Designing an antibody against a bacterial multi-ubiquitin domain-containing protein

The target was a bacterial multi-ubiquitin domain-containing protein, possibly a single domain of it: MSAGRKIMIYVRGRKHEAQEEQISYDEVVNLGYPNGKHGPLYEYDVTWTDGPRGEEEGILKEGEETKIIEGMRFNVKFTDKS

The starting binder was an antibody Fv: VH: DVQLQESGPGLVKPSQSLSLTCSVTGYPVTSGAFWNWIRQFPGNKLEWMGYILPSGIINYNPSLKNRVSITRDTSKNQFFLKLNSVTAEDTARYYCTRTQNGEDYWGQGTLVTVSA VL: DIVMTQSQKFMSTSVGDRVSITCKASQNVEFLLAWYQQKPGQSPKLLIYSADDRYTGVPDRFTGSGSGTDFTLTINNMKSEDLADYFCQQSDDFPFTFGAGTKLELK

Backbone model:
Amino acid sequence: MSAGRKIMIYVRGRKHEAQEEQISYDEVVNLGYPNGKHGPLYEYDVTWTDGPRGEEEGILKEGEETKIIEGMRFNVKFTDKS
Amino acid sequence: DVQLQESGPGLVKPSQSLSLTCSVTGYPVTSGAFWNWIRQFPGNKLEWMGYILPSGIINYNPSLKNRVSITRDTSKNQFFLKLNSVTAEDTARYYCTRTQNGEDYWGQGTLVTVSA
Amino acid sequence: DIVMTQSQKFMSTSVGDRVSITCKASQNVEFLLAWYQQKPGQSPKLLIYSADDRYTGVPDRFTGSGSGTDFTLTINNMKSEDLADYFCQQSDDFPFTFGAGTKLELK
């Protein structure tokens, strides 16, 4: 039986339904700024709160993944260096 | 080239479910993009219905009140729309789309009429 | 829901004109605003994303501007092939809402 575990997370305060136990930096950025600006003059800083015990807060760096749990909150900060 | 094509019944009776398939060629549905369903009503009003990401993350238009579901079959390179309990107000042209970082692909759309 | 208002449903124009189509969001959507063009019998086609980024292959006579709540699509040197419906869409918050559209017509 495929048990669809549904995890509700927040990205930039918007609720998302996830079915996997991990999320990548790229995916969080895309959820935070859908079809947003990309390139060497643009940066996205990703942090979280309400994460797993022992990792309640953290920084998610480019190329990384992190474990997700119910209610986890991601903040995405966009910076335009142009 | 990436191409998307909608298919499914063009006529659906009220209270039944509308089911559509988006067949994708030239790009895998598992690659990093938003896979959307968007509909256009008579009179040209456009409505975003929801999306699914390759990881399975989903979001829906709340106005559809849990009548909508979006799923995929990665082995067939397809994703699907199901809309339950349809009424005449669901008559529209339905599009599947792919959007990612300034890449934008739309199917040609399929007309679905809800009529007794 | 974020309401996207295109205050003019129709605009009459002539070839060679500079045309500006406006879109107002009911709340701040930062730069997450796209413009679509739709000709009869065709799917919408992306012109502008992220408020001012031109999609690949879109002529440079199309420019997008604005941020926050007030956005403009400008067509410089309007051509007959630019006669179409134009829609804005925000992608800042769910649902990703569209404006009602602006139809360009010949005078």
């Amino acid at each position: 039986m495929s048990a669809g575990r549904k995890i509700m997370i927040y990205v930039r305060g918007r609720k998302h339904e996830a079915q996997e136990e991990q999320i990548s930096y790229d995916e969080v950025v895309n959820l935070g700024y859908p079809n947003g600006k990309h390139g060497p003059l643009y940066e996205y800083d990703v942090t979280w709160t309400d994460g797993p015990r022992g990792e309640e807060e953290g920084i998610l760096k480019e190329g990384e993944e992190t474990k997700i749990i119910e209610g986890m909150r991601f903040n995405v900060k966009f910076t335009d260096k142009s | 080239d990436v191409q998307l094509q909608e298919s499914g019944p063009g006529l659906v009776k009220p209270s039944q479910s509308l089911s559509l398939t988006c067949s994708v060629t030239g790009y895998p549905v598992t690659s990093g993009a938003f896979w959307n369903w968007i509909r256009q009503f008579p009179g040209n009003k456009l409505e975003w219905m929801g999306y699914i990401l390759p990881s399975g993350i989903i979001n829906y238009n709340p106005s559809l009140k849990n009548r909508v579901s979006i799923t995929r079959d990665t082995s067939k390179n397809q994703f699907f729309l199901k809309l339950n309990s349809v009424t005449a107000e669901d008559t529209a042209r339905y599009y599947c789309t792919r959007t990612q970082n300034g890449e934008d692909y739309w199917g040609q759309g399929t007309l679905v009429t809800v009529s007794a | 829901d974020i309401v996207m208002t295109q205050s003019q449903k129709f605009m009459s124009t002539s070839v060679g004109d500079r045309v500006s189509i406006t879109c107002k969001a009911s709340q701040n959507v930062e730069f997450l605003l796209a413009w679509y063009q739709q000709k009869p019998g065709q799917s919408p086609k992306l012109l502008i994303y992220s408020a001012d980024d031109r999609y690949t292959g879109v002529p440079d006579r199309f420019t997008g501007s604005g941020s926050g709540t007030d956005f403009t699509l400008t067509i410089n040197n309007m051509k007959s092939e630019d006669l179409a419906d134009y829609f804005c869409q925000q992608s800042d918050d769910f649902p990703f809402t569209f404006g009602a559209g602006t139809k360009l017509e010949l005078k």

The site combined a strand carrying R14 and H16, a helix carrying E27, N30 and L31, and a loop from Y33 to H38. Antibody residues are marked HC (heavy chain) or LC (light chain), and unmarked residues are the target's. Numbering is sequential along each chain. However plausible they seem, all the structures and binding effects here were computed, not measured.

1. The first candidate paired HC F34E with HC I58N, and it badly underperformed the starting design in silico. HC F34 had rested against N30 and P34, while HC I58 had bonded backbone to backbone with E17. The mutant could not be placed reliably, so we could only infer that a charge beside P34 was unwelcome.

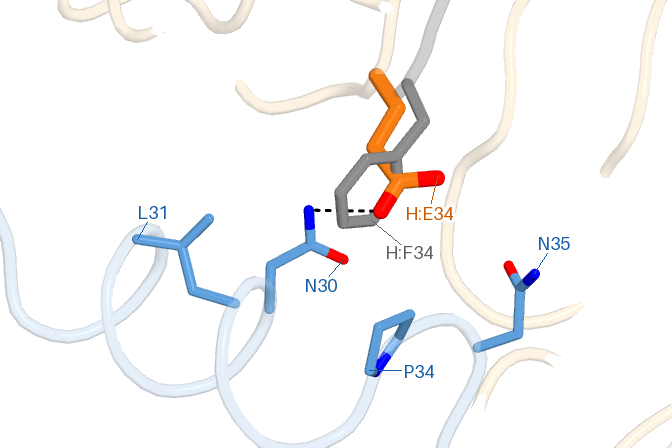
HC F34E near N30 and P34, with the old side chain gray, the new one orange and target residues blue. Only one of the repeated predictions is pictured each time, with dashes for its possible hydrogen bonds; the discussion ignores those that don't recur across predictions.

2. With HC Q100Y and LC D53E, predicted affinity was higher, and this became the running best. HC Q100 had only grazed N30 and N35, whereas the tyrosine lay against D26 and N30 and hydrogen-bonded to D26. LC E53 kept the salt bridge to K37 and also bonded to Y42. Added reach probably helped, though the pair was not separated.

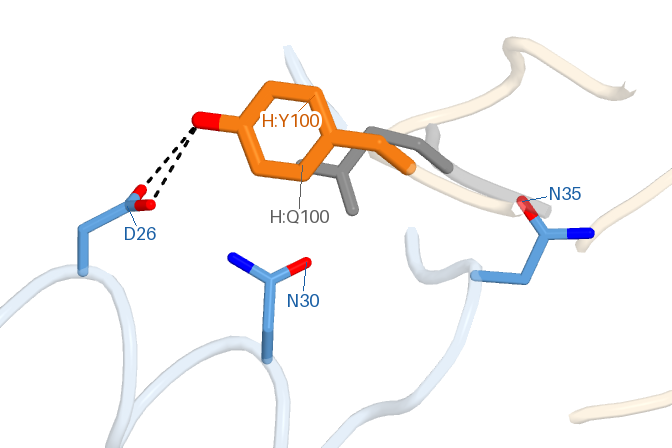
HC Q100Y with target D26, N30 and N35.

3. LC F31L and LC F94E were expected to hurt, and were dropped. LC F31 had nestled among Y33, K37 and F78, and LC F94 against R14 and H16. Their replacements merely brushed K37 and H16, respectively, suggesting that broad aromatic rings filled these surfaces better.

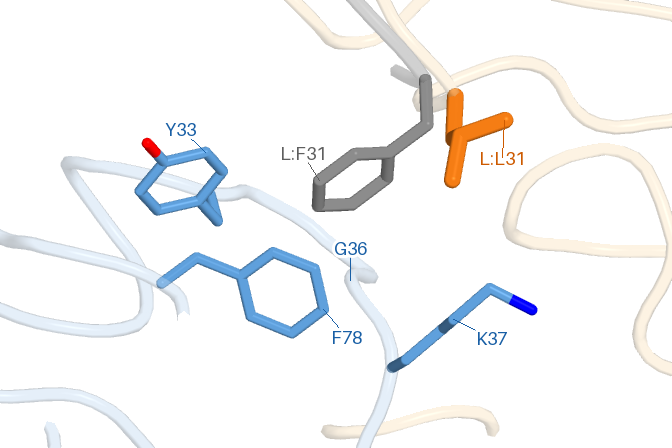
LC F31L with target Y33, K37 and F78.

4. For HC L53P, HC S55D and HC Y100N, the predicted effect was strongly negative. The proline gave up the leucine's contacts with E27 and L31, and the asparagine lost the tyrosine's hold on D26 and N30. The aspartate replaced hydrogen bonds to E27 with a potentially repulsive pairing of acids. Any of these could have contributed.

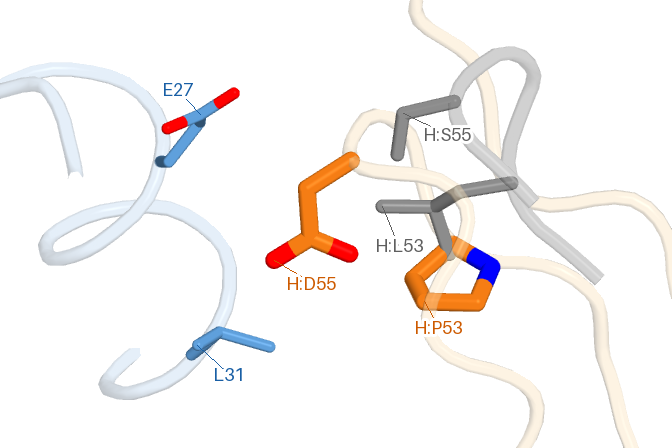
HC S55D and HC L53P with target E27 and L31, the old binder overlaid on the new pose.

5. HC F34H, HC G56L and HC I58R left predicted affinity about level, and were not kept. The histidine stayed against N30 and P34 and bonded to the N30 backbone, but lost L31. The leucine reached E20, and the arginine bonded to Q19. Extra contacts did not guarantee a better design.

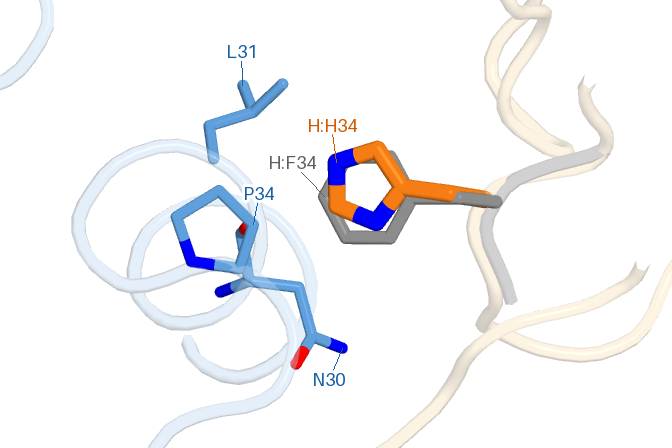
HC F34H with target N30, L31 and P34.

6. A candidate with HC G32A, HC L53F and LC S91L outperformed the running best in silico and replaced it. HC F53 covered N30 as well as E27 and L31. LC L91 traded a hydrogen bond to the P34 backbone for nonpolar contact with that proline, while HC A32 just skimmed D26. Closer packing was a plausible explanation, with no single mutation isolated.

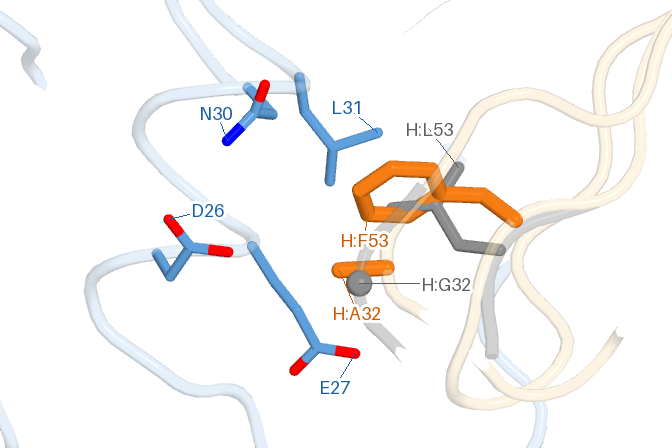
HC L53F and HC G32A with target D26, E27, N30 and L31.

7. HC I57K, LC D52K and LC D93Q gave much lower predicted affinity, and no trustworthy complex emerged. HC I57 had sat against H16, E17, A18 and L31, while LC D52 and LC D93 had paired with K37 and R14, respectively. Lysine probably suited neither the partly nonpolar patch nor the positive charge of K37.

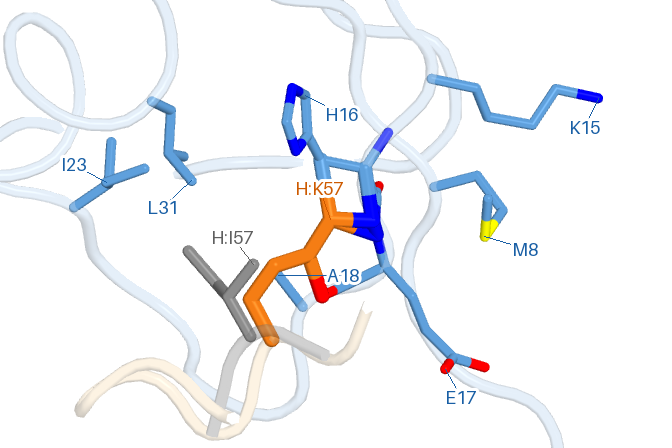
HC I57K with target H16, A18, I23 and L31.

8. HC G102N with LC L91I was expected to hurt severely. The asparagine kept the backbone bond to N35 and added bonds to N35 and G36, and the isoleucine still met P34. Elsewhere, however, HC F53 lost N30, LC Y49 lost N35 and LC F96 lost P34. Added bulk or altered branching may have disturbed the fit around the loop.

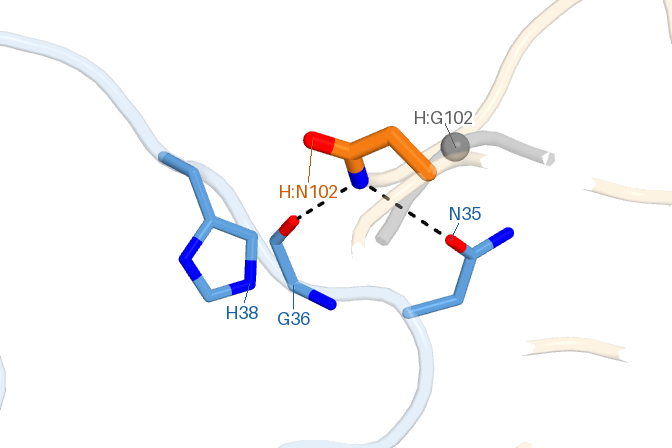
HC G102N with target N35, G36 and H38.

9. Combining LC L32I, LC D52I and LC L91H had a large negative predicted effect. LC I32 kept Y33 but lost P34, which LC H91 still touched. The salt bridge from LC D52 to K37 disappeared, as did that from LC E53. Together, these changes suggested a poorer fit to the loop.

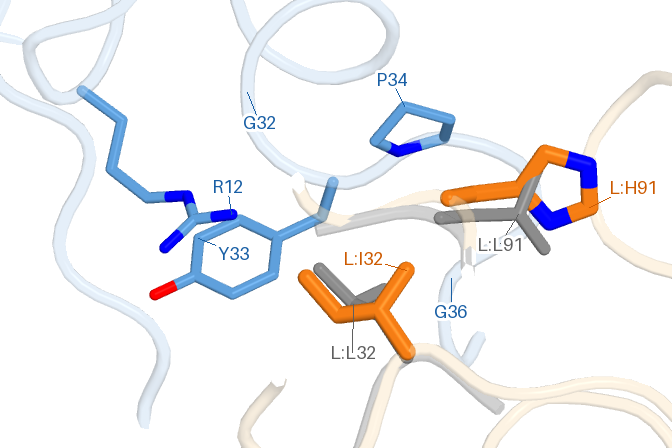
LC L32I and LC L91H with target Y33 and P34.

10. Under LC S50R and LC D92Q, predicted affinity was far lower. Where the serine had bonded to the backbone of N35 and K37, the arginine spread along N35, G36 and K37, perhaps crowding the loop with positive charge. The glutamine kept a backbone bond to R14 but lost the salt bridges to R12 and R14.

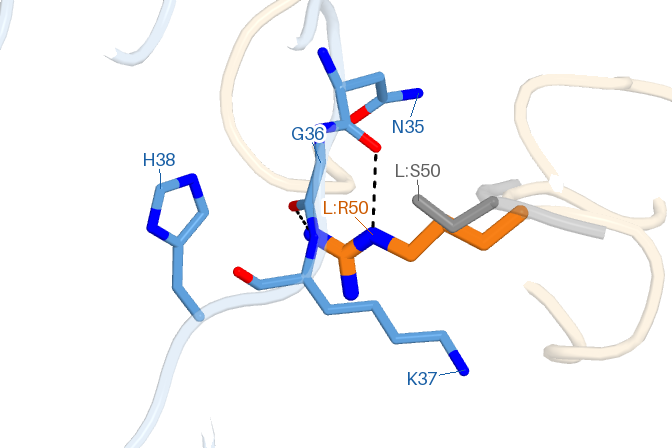
LC S50R with target N35, G36 and K37.

11. The predicted effect of HC N59Q and LC F94Y was positive, and both were carried forward. HC Q59 bonded to the K15 backbone instead of H16. LC Y94 kept its ring against R14 and H16 and added a hydrogen bond to H16. This rearrangement apparently outweighed the loss of the backbone bond between HC I58 and E17.

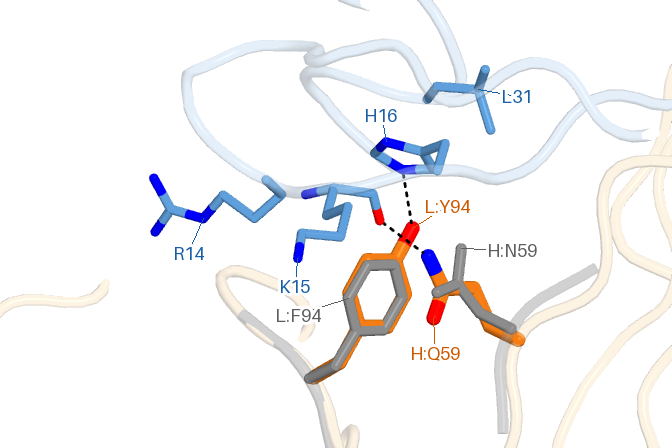
LC F94Y and HC N59Q with target R14, K15 and H16.

12. HC T30S and LC D52N roughly matched the running best in silico, so it stood. HC position 30 made no lasting contact before or after. LC N52 swapped the salt bridge to K37 for a hydrogen bond, suggesting that a neutral polar partner sufficed there.

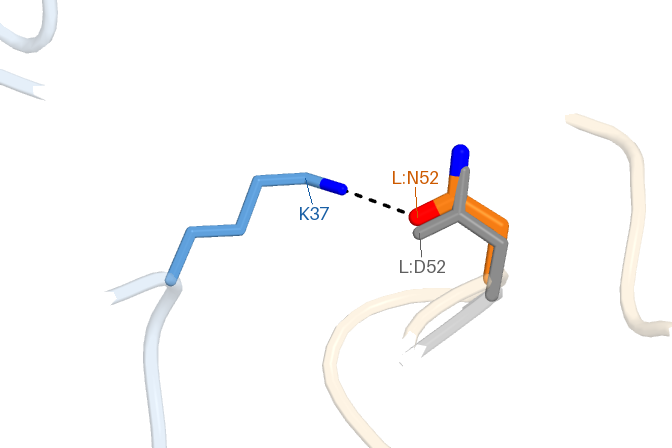
LC D52N with target K37.

13. HC F53L, HC N101Q and LC F96W were expected to make little difference, and were set aside. The leucine lost N30, the glutamine kept N30 but lost H38, and the tryptophan stayed against P34. HC Y100 also lost its bond to D26. The contacts did not explain why these losses were tolerated.

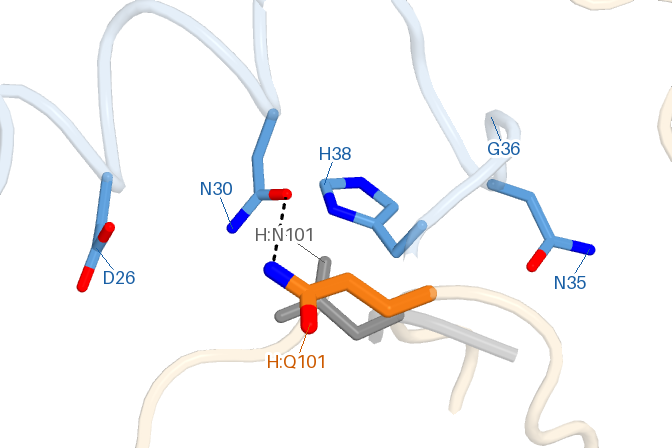
HC N101Q with target N30 and H38.

14. With LC D52N and LC E53D, predicted affinity was essentially unchanged, and the running best remained. LC N52 hydrogen-bonded to K37, while LC D53 kept a salt bridge there but lost Y42. Tolerance of this reversal hinted that HC Q100Y had mattered more in the second candidate.

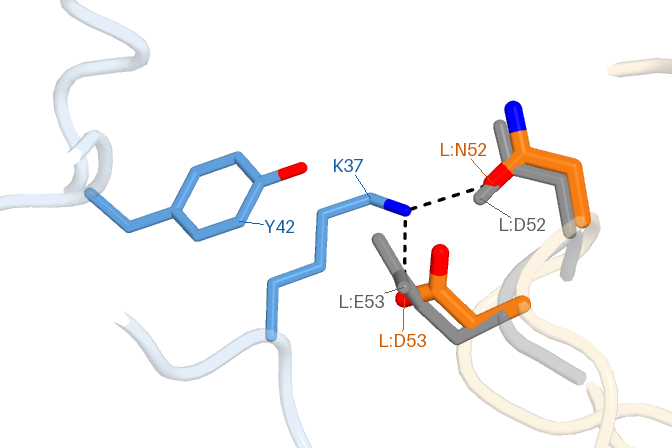
LC E53D and LC D52N with target K37 and Y42.

15. HC N101Q with LC D92N had a neutral predicted effect and was not adopted. The glutamine still engaged N30 and H38 and added a backbone bond with N35. LC N92 lost the salt bridges to R12 and R14 but hydrogen-bonded to both residues. That charge therefore looked dispensable, casting suspicion on LC S50R in the tenth candidate.

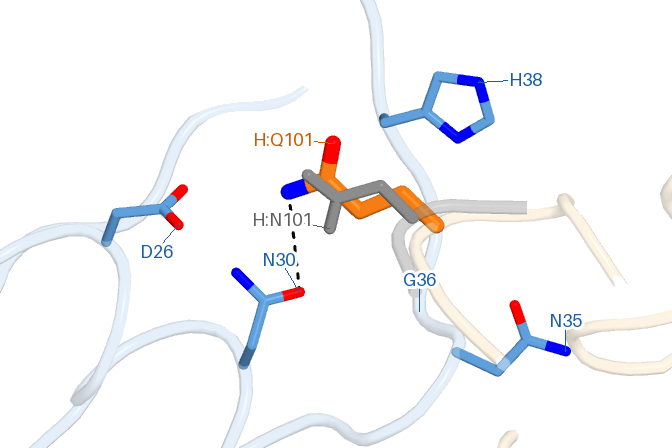
HC N101Q with target N30, N35 and H38.

16. Pairing HC N101Q with LC D52N was expected neither to help nor to hurt, and the running best was retained. The glutamine again engaged N30, N35 and H38, and the asparagine hydrogen-bonded to K37 in place of the salt bridge. LC Y49 gained contact with H38 while HC Y100 lost its bond to D26, perhaps an even exchange.

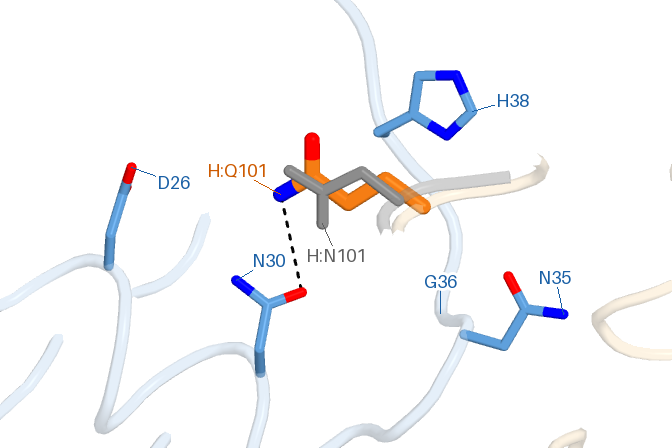
HC N101Q with target D26, N30, N35 and H38.

The overall best was the eleventh candidate, which far outperformed the starting design in silico and had a confidently predicted interface. It carried HC G32A, HC L53F, HC N59Q, HC Q100Y, LC D53E, LC S91L and LC F94Y.

Its sequence was: VH: DVQLQESGPGLVKPSQSLSLTCSVTGYPVTSAAFWNWIRQFPGNKLEWMGYIFPSGIIQYNPSLKNRVSITRDTSKNQFFLKLNSVTAEDTARYYCTRTYNGEDYWGQGTLVTVSA VL: DIVMTQSQKFMSTSVGDRVSITCKASQNVEFLLAWYQQKPGQSPKLLIYSADERYTGVPDRFTGSGSGTDFTLTINNMKSEDLADYFCQQLDDYPFTFGAGTKLELK

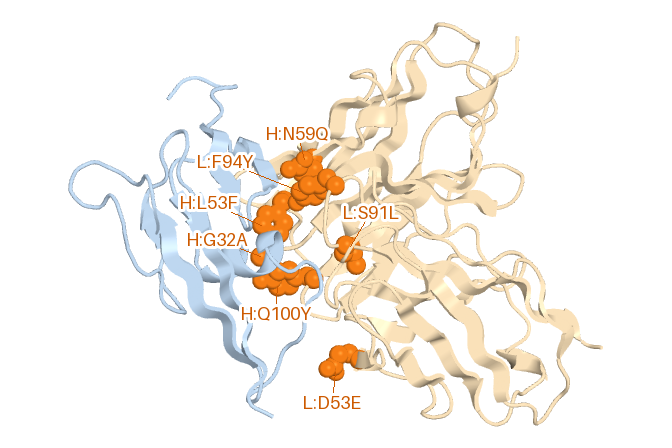
The final complex, with the target pale blue, the binder pale orange and side chains changed from the start as orange spheres.

So what did this target want? Because mutations came in groups, the lessons for single positions remained inferences. Along the helix, the predictions favored rings at HC 34 and HC 100, hydrophobic side chains at HC 53 and HC 57, and a small hydrogen-bond donor at HC 55, facing E27. Around Y33 and P34, they favored an aromatic at LC 31 and leucines at LC 32 and LC 91. On the strand, they preferred tyrosine at LC 94 together with glutamine at HC 59.

Facing K37, R12 and R14, the predictions favored acidic or polar partners, accepting asparagine at LC 52 or LC 92 while a neighboring acid remained. They disfavored combinations that put charge into the packed patches, set like charges together, shed aromatic contacts, or enlarged HC G102 or LC S50 beside the target's loop.